Client: What is the target?

Consultant: A ribbon-helix-helix domain-containing protein from Ignavibacteriota, possibly just one domain of it.

Client: The target sequence is: MIKKIITTVLDPEVKDKLYKYSQENYIPAGKIVANSINEFNNSIKTNRDYKLKFNDFDRIKTETFNCSITEDLFKIVVELSTNLGISKRLLLREIITDFVTQKL

The starting binder, a nanobody, is: QVQLQESGGGLVQAGGSLRLSCAASGSSFPFNLMGWYRQAPGKLRELVAAINITGFKMYADSVKGRFTISRDNAKNTVYLQMNSLKAEDTAVYYCNALLANDDRAKRYWGQGTQVTVSS

Modelled complex:
């Protein structure tokens, strides 16, 4: 299975919470990210949750975050970023931040 | 200083139409995403429609086929044509705009305009 590396930035507390959850539950970080992408995509498609409320994001005290996702998920990220008119980096920052703060 | 000015709200009978407008000032760049949200008393604010800079449109299922979003990039203005209005469309409608650059984003909100649909 071919994987794609994605890159974004996260607030340190979001990144810390993601890795803590990963360690405590024995779930690779990449799977947590995959779940976040799928959940966001489903909420857009079904209009159940209407999660187009992006957080205000600056660059103060951010940390780089990388992980591997499947090519199919990468294509979803590309399509969403194109439709929303924003970069993949910003889209991933929102998706991951929202998932970690609201679901974990 | 970005400001969003809504207009076009009011009272209308069920089955009627309204056209909302929202003009943005104070930005040298077009907004990546503009749209309309609405909030009825005691409910969460929900997306109604959004439109990106190239004209791609998104709608809540509850308004598809009845509402049409459009934008004029030269005027930095977004419009919502609301047809076949129902009592359940009664809410305060808020204009919203997203300005984004790389991994940074800032979202702006209007003051809101009341739409009331009576039978």
């Amino acid at each position: 299975m071919i994987k794609k590396i994605i890159t974004t930035v996260l607030d340190p507390e979001v990144k810390d919470k993601l890795y803590k959850y990963s360690q405590e539950n024995y779930i690779p970080a990449g799977k947590i990210v995959a779940n976040s992408i799928n959940e966001f995509n489903n909420s857009i498609k079904t209009n159940r949750d209407y999660k187009l409320k992006f957080n205000d994001f600056d660059r103060i005290k951010t940390e780089t975050f990388n992980c591997s996702i499947t090519e199919d998920l990468f294509k979803i990220v590309v399509e969403l970023s194109t439709n929303l008119g924003i970069s993949k980096r910003l889209l991933l920052r929102e998706i991951i931040t929202d998932f970690v703060t609201q679901k974990l | 200083q970005v400001q969003l000015q809504e207009s076009g709200g009011g009272l209308v009978q069920a089955g009627g139409s309204l056209r909302l407008s929202c003009a943005a000032s104070g930005s040298s760049f077009p907004f990546n995403l503009m749209g309309w949200y609405r909030q009825a008393p005691g409910k969460l604010r929900e997306l109604v429609a959004a439109i990106n800079i190239t004209g791609f449109k998104m709608y809540a299922d509850s308004v598809k086929g009845r509402f049409t979003i459009s934008r004029d990039n030269a005027k930095n203005t977004v419009y919502l044509q609301m047809n076949s209005l129902k009592a359940e469309d009664t809410a305060v409608y808020y204009c919203n705009a997203l300005l984004a650059n790389d991994d940074r984003a800032k979202r702006y909100w209007g003051q809101g305009t009341q739409v009331t649909v009576s039978s």

Where is the site?

Consultant: It mainly covers the target's loop from N47 to R59 and its helix-loop-helix stretch from T82 to R93. Numbering is sequential along each chain, with no antibody scheme. Every structure and outcome here is computed, and none is measured. Each trial mutates the working design, the best binder so far.

Client: Trial 1 makes T54N and R107N. T54, in CDR2, has no stable contact; R107, in CDR3, hydrogen-bonds with target L52 and D56. Good or bad for binding?

Consultant: Good, by prediction, so both are carried forward. N107 keeps the backbone bond to target D56 and adds bonds to that residue and the target's F54 backbone. A short amide may suit this loop. N54 makes no lasting contact, but the credit cannot be split.

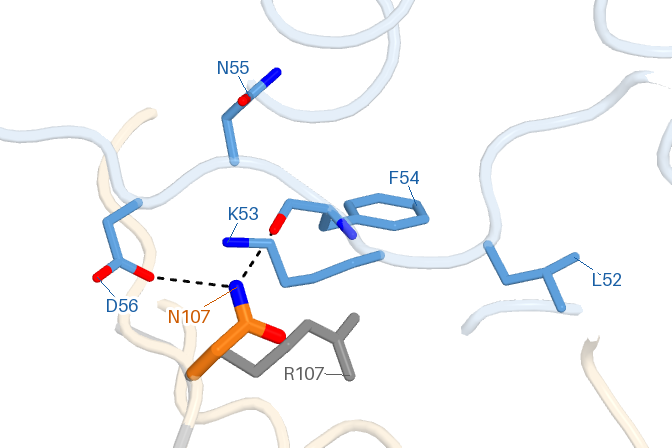
R107N beside target L52, F54 and D56, with the old side chain gray, the new one orange and target residues blue. The close-ups each come from a single predicted structure, whose polar contacts are dashed; the text follows the consensus of the predictions, so the two can differ.

Client: Trial 2 makes F56N and A105W. F56, in CDR2, rests against target N83. A105, in CDR3, pairs backbones with target F57 and touches target L90. My colleague expects poorer binding. Is that so?

Consultant: Yes, far poorer in the prediction, with no reliable placement of the binder. Losing an aromatic ring or crowding in tryptophan could each be responsible.

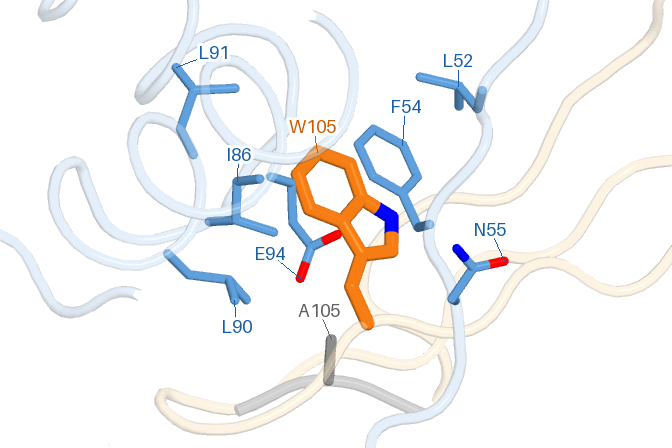
A105W near target F54, I86 and L90.

Client: Trial 3 makes N32G and L98F. N32, in CDR1, hydrogen-bonds to the target's G85 backbone; L98, in CDR3, leans on target F54. Is this neutral?

Consultant: No, it is predicted to be highly detrimental, and the binding arrangement becomes uncertain. Glycine has no side chain to make the bond, and phenylalanine may be too bulky. Either could explain it.

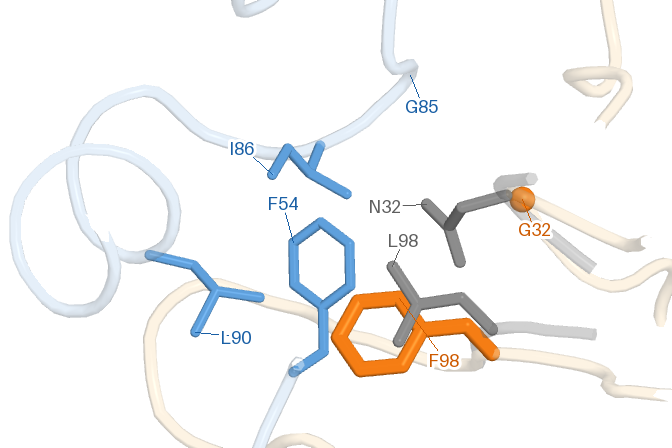
L98F and N32G with target F54, G85, I86 and L90.

Client: Trial 4 makes N101D and R104Y in CDR3. N101 has no regular partner; R104 lies against target D58 and R59. Helps, hurts or neutral?

Consultant: It is predicted to help, and both join the working design. D101 forms a salt bridge with target R59, replacing one from binder D103, while Y104 lies against that arginine. Adding an acid and removing a positive charge plausibly suits R59, though neither mutation is tested alone.

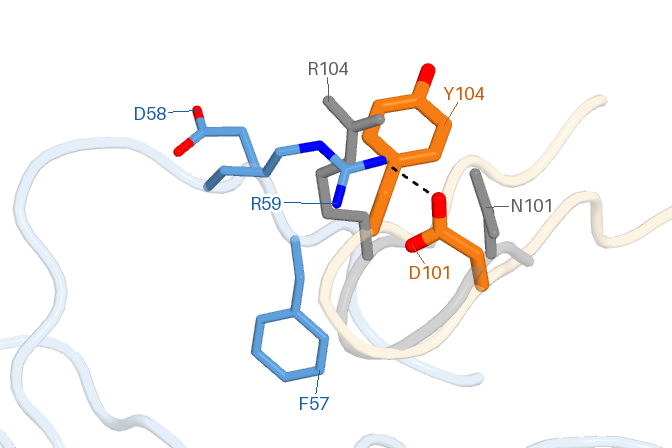
R104Y and N101D around target F57, D58 and R59.

Client: Trial 5 makes A105W alone. The alanine pairs backbones with target F57 and nestles against both it and target L90. What is the impact on binding strength?

Consultant: Predicted strength drops sharply, and no dependable complex emerges. Backbone pairing brings the chains close, probably leaving no room for tryptophan. This mutation could by itself account for trial 2.

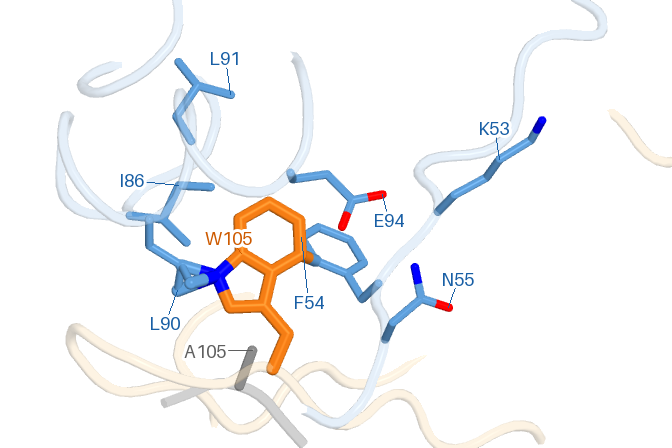
A105W among target F54, N55, I86 and L90.

Client: Trial 6 makes D101S and N107Q. D101 has the salt bridge to target R59; N107 hydrogen-bonds with target F54 and D56. Is this variant worse than the working design?

Consultant: Yes, it is predicted to be worse. S101 loses the salt bridge and only grazes the target. Q107 still bonds to target F54 and, through its backbone, to target D56, but loses the extra D56 bond. The missing charge or the longer amide may be to blame.

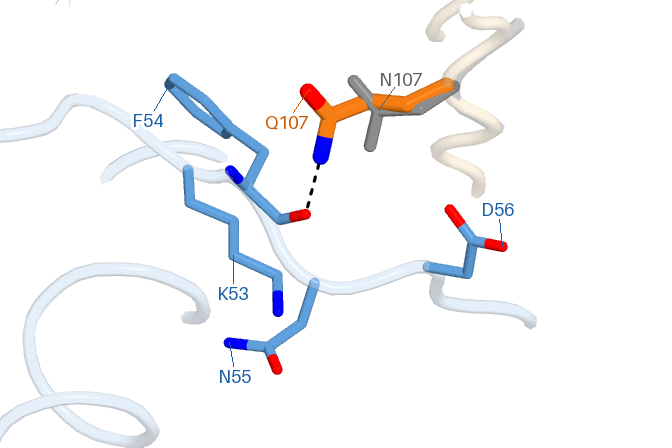
N107Q alongside target K53, F54, N55 and D56.

Client: Trial 7 makes F56N and N107T, replacing the ring against target N83 and the amide bonded to target F54 and D56. Good or bad?

Consultant: Bad, the prediction says. N56 hardly reaches target T82 and N83, and T107 keeps only the backbone bond to target D56. Both side chains probably offer too little reach, but their shares are unknown.

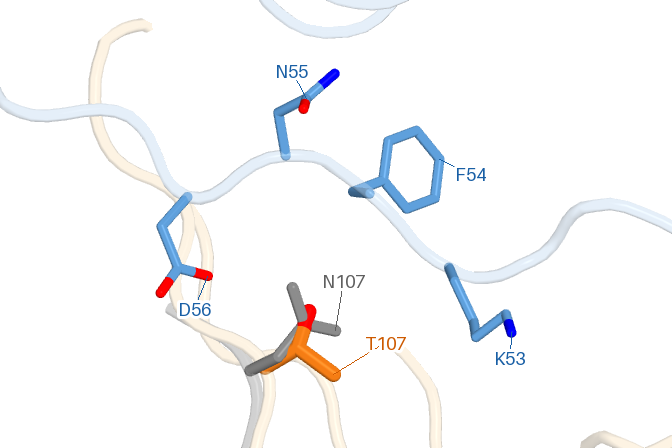
N107T beside the target loop from K53 to D56.

Client: Trial 8 makes N32T and F56S. N32 bonds to the target's G85 backbone, and F56 covers target N83. Is my colleague right to expect weaker binding?

Consultant: Yes, modelled binding is weaker. T32 loses the bond and merely brushes target L84 to I86, while S56 scarcely meets target N83. This fits a need for asparagine's reach at 32, a broad side chain at 56, or both.

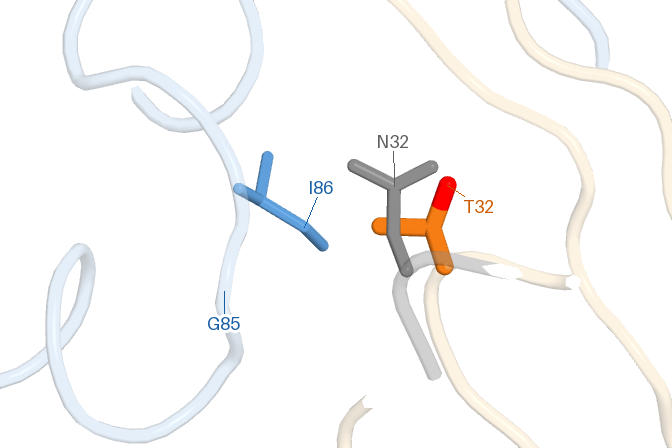
N32T next to target G85 and I86.

Client: Trial 9 makes L33R and Y104E. L33, in CDR1, contacts target L84, and Y104 contacts target R59. Is this change neutral?

Consultant: No, the predicted loss is large. E104 gains a salt bridge with target R59, as does binder D103, yet R33 only skims target L52, F54 and L84. A charge in that hydrophobic patch is the likelier culprit, although E104 also approaches the target's acidic D58.

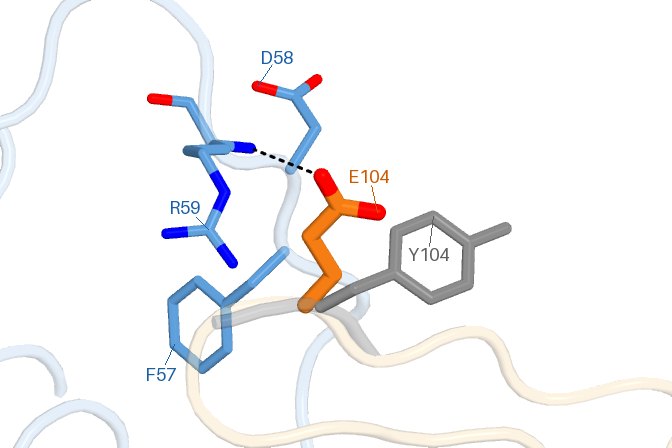
Y104E with target F57, D58 and R59.

Client: Trial 10 makes F56W and L98E. F56 sits against target N83, and L98 against target F54. How would you rate it?

Consultant: It hurts badly in the prediction, leaving no trustworthy pose. Burying glutamate against phenylalanine would be costly, and tryptophan may not fit at 56. The trial cannot separate them.

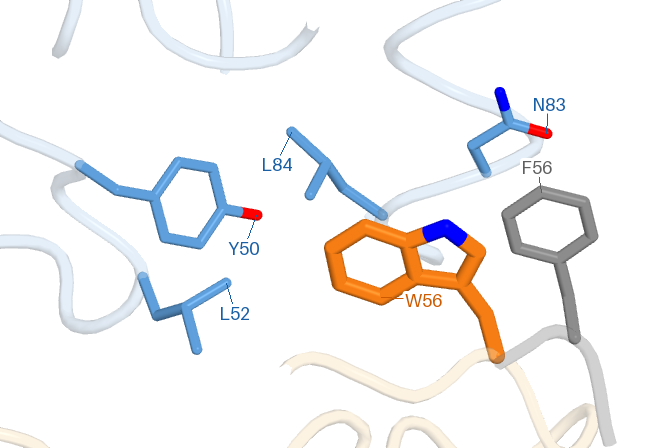
F56W near target Y50, L52, N83 and L84.

Client: Trial 11 makes N52S in CDR2. N52 hydrogen-bonds to the backbone of target T82 and N83 and touches target G85. What happens to binding strength?

Consultant: Predicted strength increases, and S52 enters the working design. Serine keeps the bond to target N83 and contacts target L84. Binder N54 takes over the bond to target T82, and binder F56 now reaches target L84 too. The smaller side chain probably lets CDR2 settle closer around this helix end.

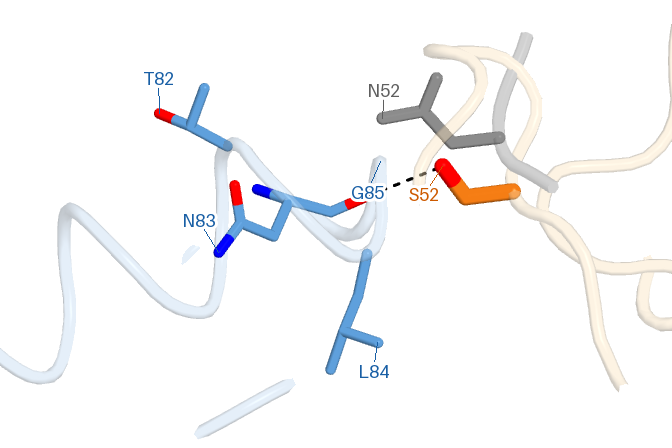
N52S at target T82, N83, L84 and G85.

Client: Trial 12 makes Y59R and D103E. Y59, in CDR2, just grazes target N47. D103, in CDR3, has a salt bridge with target R89 and a backbone bond to target R93. Is this variant worse?

Consultant: No, it is predicted to be about equivalent, so the working design stands. E103 preserves both interactions and also touches target V9, while binder R59 finds no stable partner. Either acid seems to serve at 103.

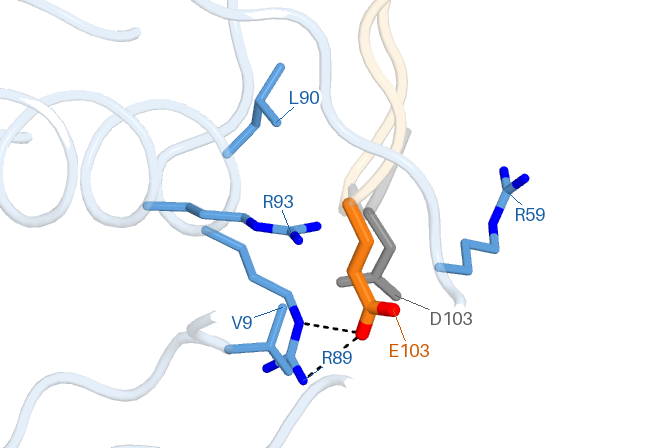
D103E with target V9, R89 and R93.

Client: Trial 13 makes L33K and D102L. L33 contacts target F54 and L84. D102, in CDR3, hydrogen-bonds to target S87 and lies against target R89. Good or bad?

Consultant: Very bad, as computed. K33 leaves both hydrophobic partners and only brushes target L52. L102 still touches target R89 and bonds through its backbone to target S87 and L90. The echo of trial 9 points to the charge at 33, though losing the acid may contribute.

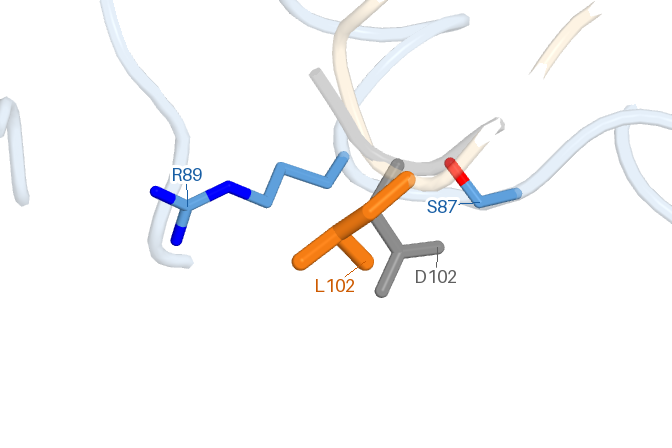
D102L beside target S87 and R89.

Client: Trial 14 makes K106G in CDR3, where lysine forms a salt bridge with target D56. My colleague suspects poorer binding. Do you agree?

Consultant: Yes, it is predicted to be much poorer. The salt bridge disappears, and binder D102 loses its contacts with target S87 and R89. Besides removing the charge, glycine may loosen the whole loop.

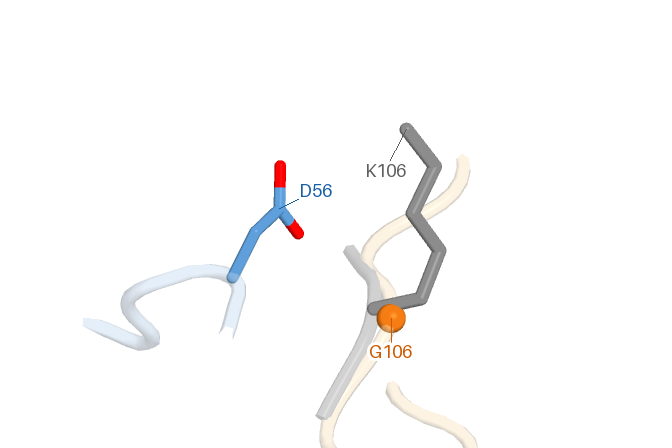
K106G opposite target D56.

Client: Trial 15 makes L33I and K57L. L33 touches target F54 and L84; K57, in CDR2, has no consistent contact. Is this neutral?

Consultant: Yes, roughly neutral in the prediction, and neither is kept. I33 holds target L84 but loses target F54, and L57 stays unengaged. Keeping 33 hydrophobic seems sufficient.

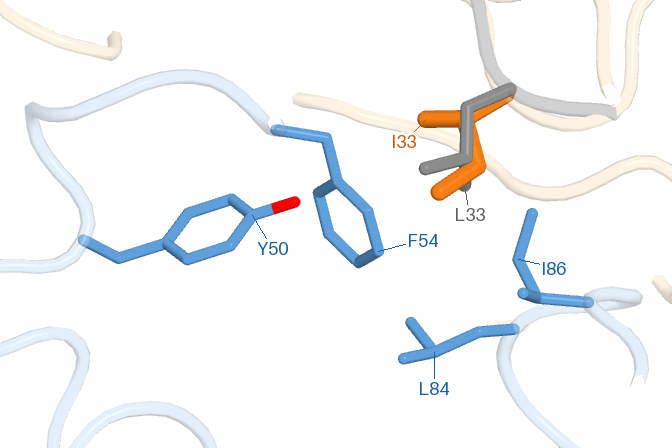
L33I among target Y50, F54, L84 and I86.

Client: Trial 16 makes L33I alone, replacing that same leucine against target F54 and L84. Helps, hurts or neutral?

Consultant: Neutral, by prediction, so leucine stays. Isoleucine again contacts only target L84. The F54 contact thus looks dispensable here, and K57L probably mattered little.

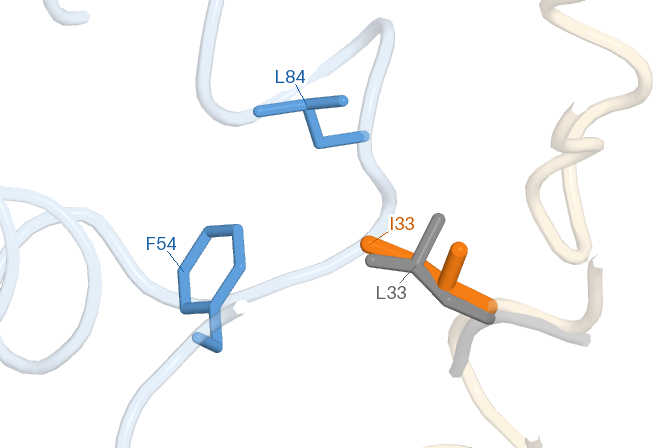
L33I with target F54 and L84.

Client: Trial 17 makes L33M and Y104R. L33 meets target F54 and L84, and Y104 meets target R59. What is the effect on binding?

Consultant: Predicted strength is essentially unaffected, and neither is adopted. M33 spans target L52, F54 and L84. R104 puts a like charge near target R59, and binder D101 loses its salt bridge there, while binder D102 gains one with target R89. These shifts may offset each other, so tyrosine does not appear essential.

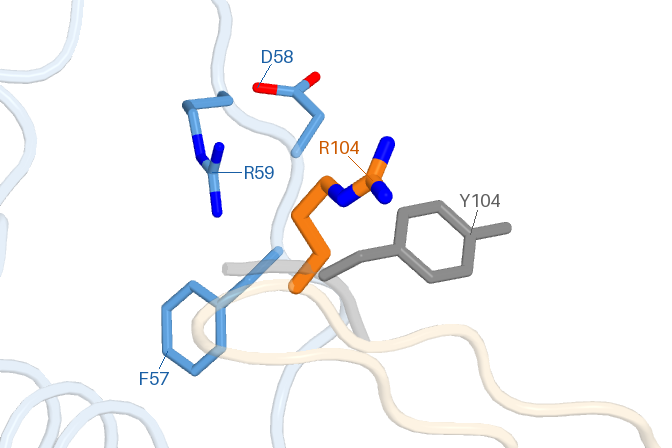
Y104R beside target F57, D58 and R59.

Client: Which design is best overall?

Consultant: The one from trial 11, carrying N52S, T54N, N101D, R104Y and R107N. It is predicted to bind far better than the start, with a confidently modelled interface. Its sequence is: QVQLQESGGGLVQAGGSLRLSCAASGSSFPFNLMGWYRQAPGKLRELVAAISINGFKMYADSVKGRFTISRDNAKNTVYLQMNSLKAEDTAVYYCNALLADDDYAKNYWGQGTQVTVSS

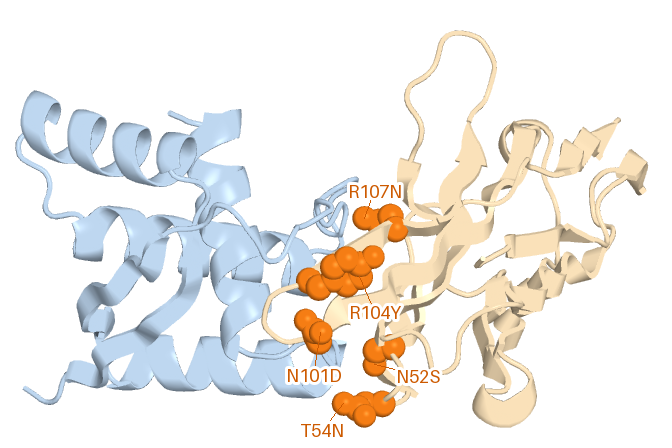
The whole final complex, with the target pale blue, the binder pale orange and side chains differing from the start as orange spheres.

Client: So what does this target want from a binder?

Consultant: The predictions favor hydrophobic cover for target L52, F54 and L84: leucine, isoleucine or methionine at binder 33, with L47, F56, M58 and L98 alongside. They favor short polar side chains, binder N32, S52 and N54, bonding to the target backbone between T82 and G85.

In CDR3, they favor acids at 101 to 103 facing target R59, S87 and R89, a small A105 pairing with target F57, and K106 and N107 holding target D56. Position 104 appears more tolerant.

The clearest things to avoid are tryptophan at 105 and glycine at 106, each predicted to be very damaging alone. Evidence from paired mutations also argues against positive charge at 33, small polar residues at 56, and replacing N32, L98 or N107. An added salt bridge does not guarantee better predicted binding.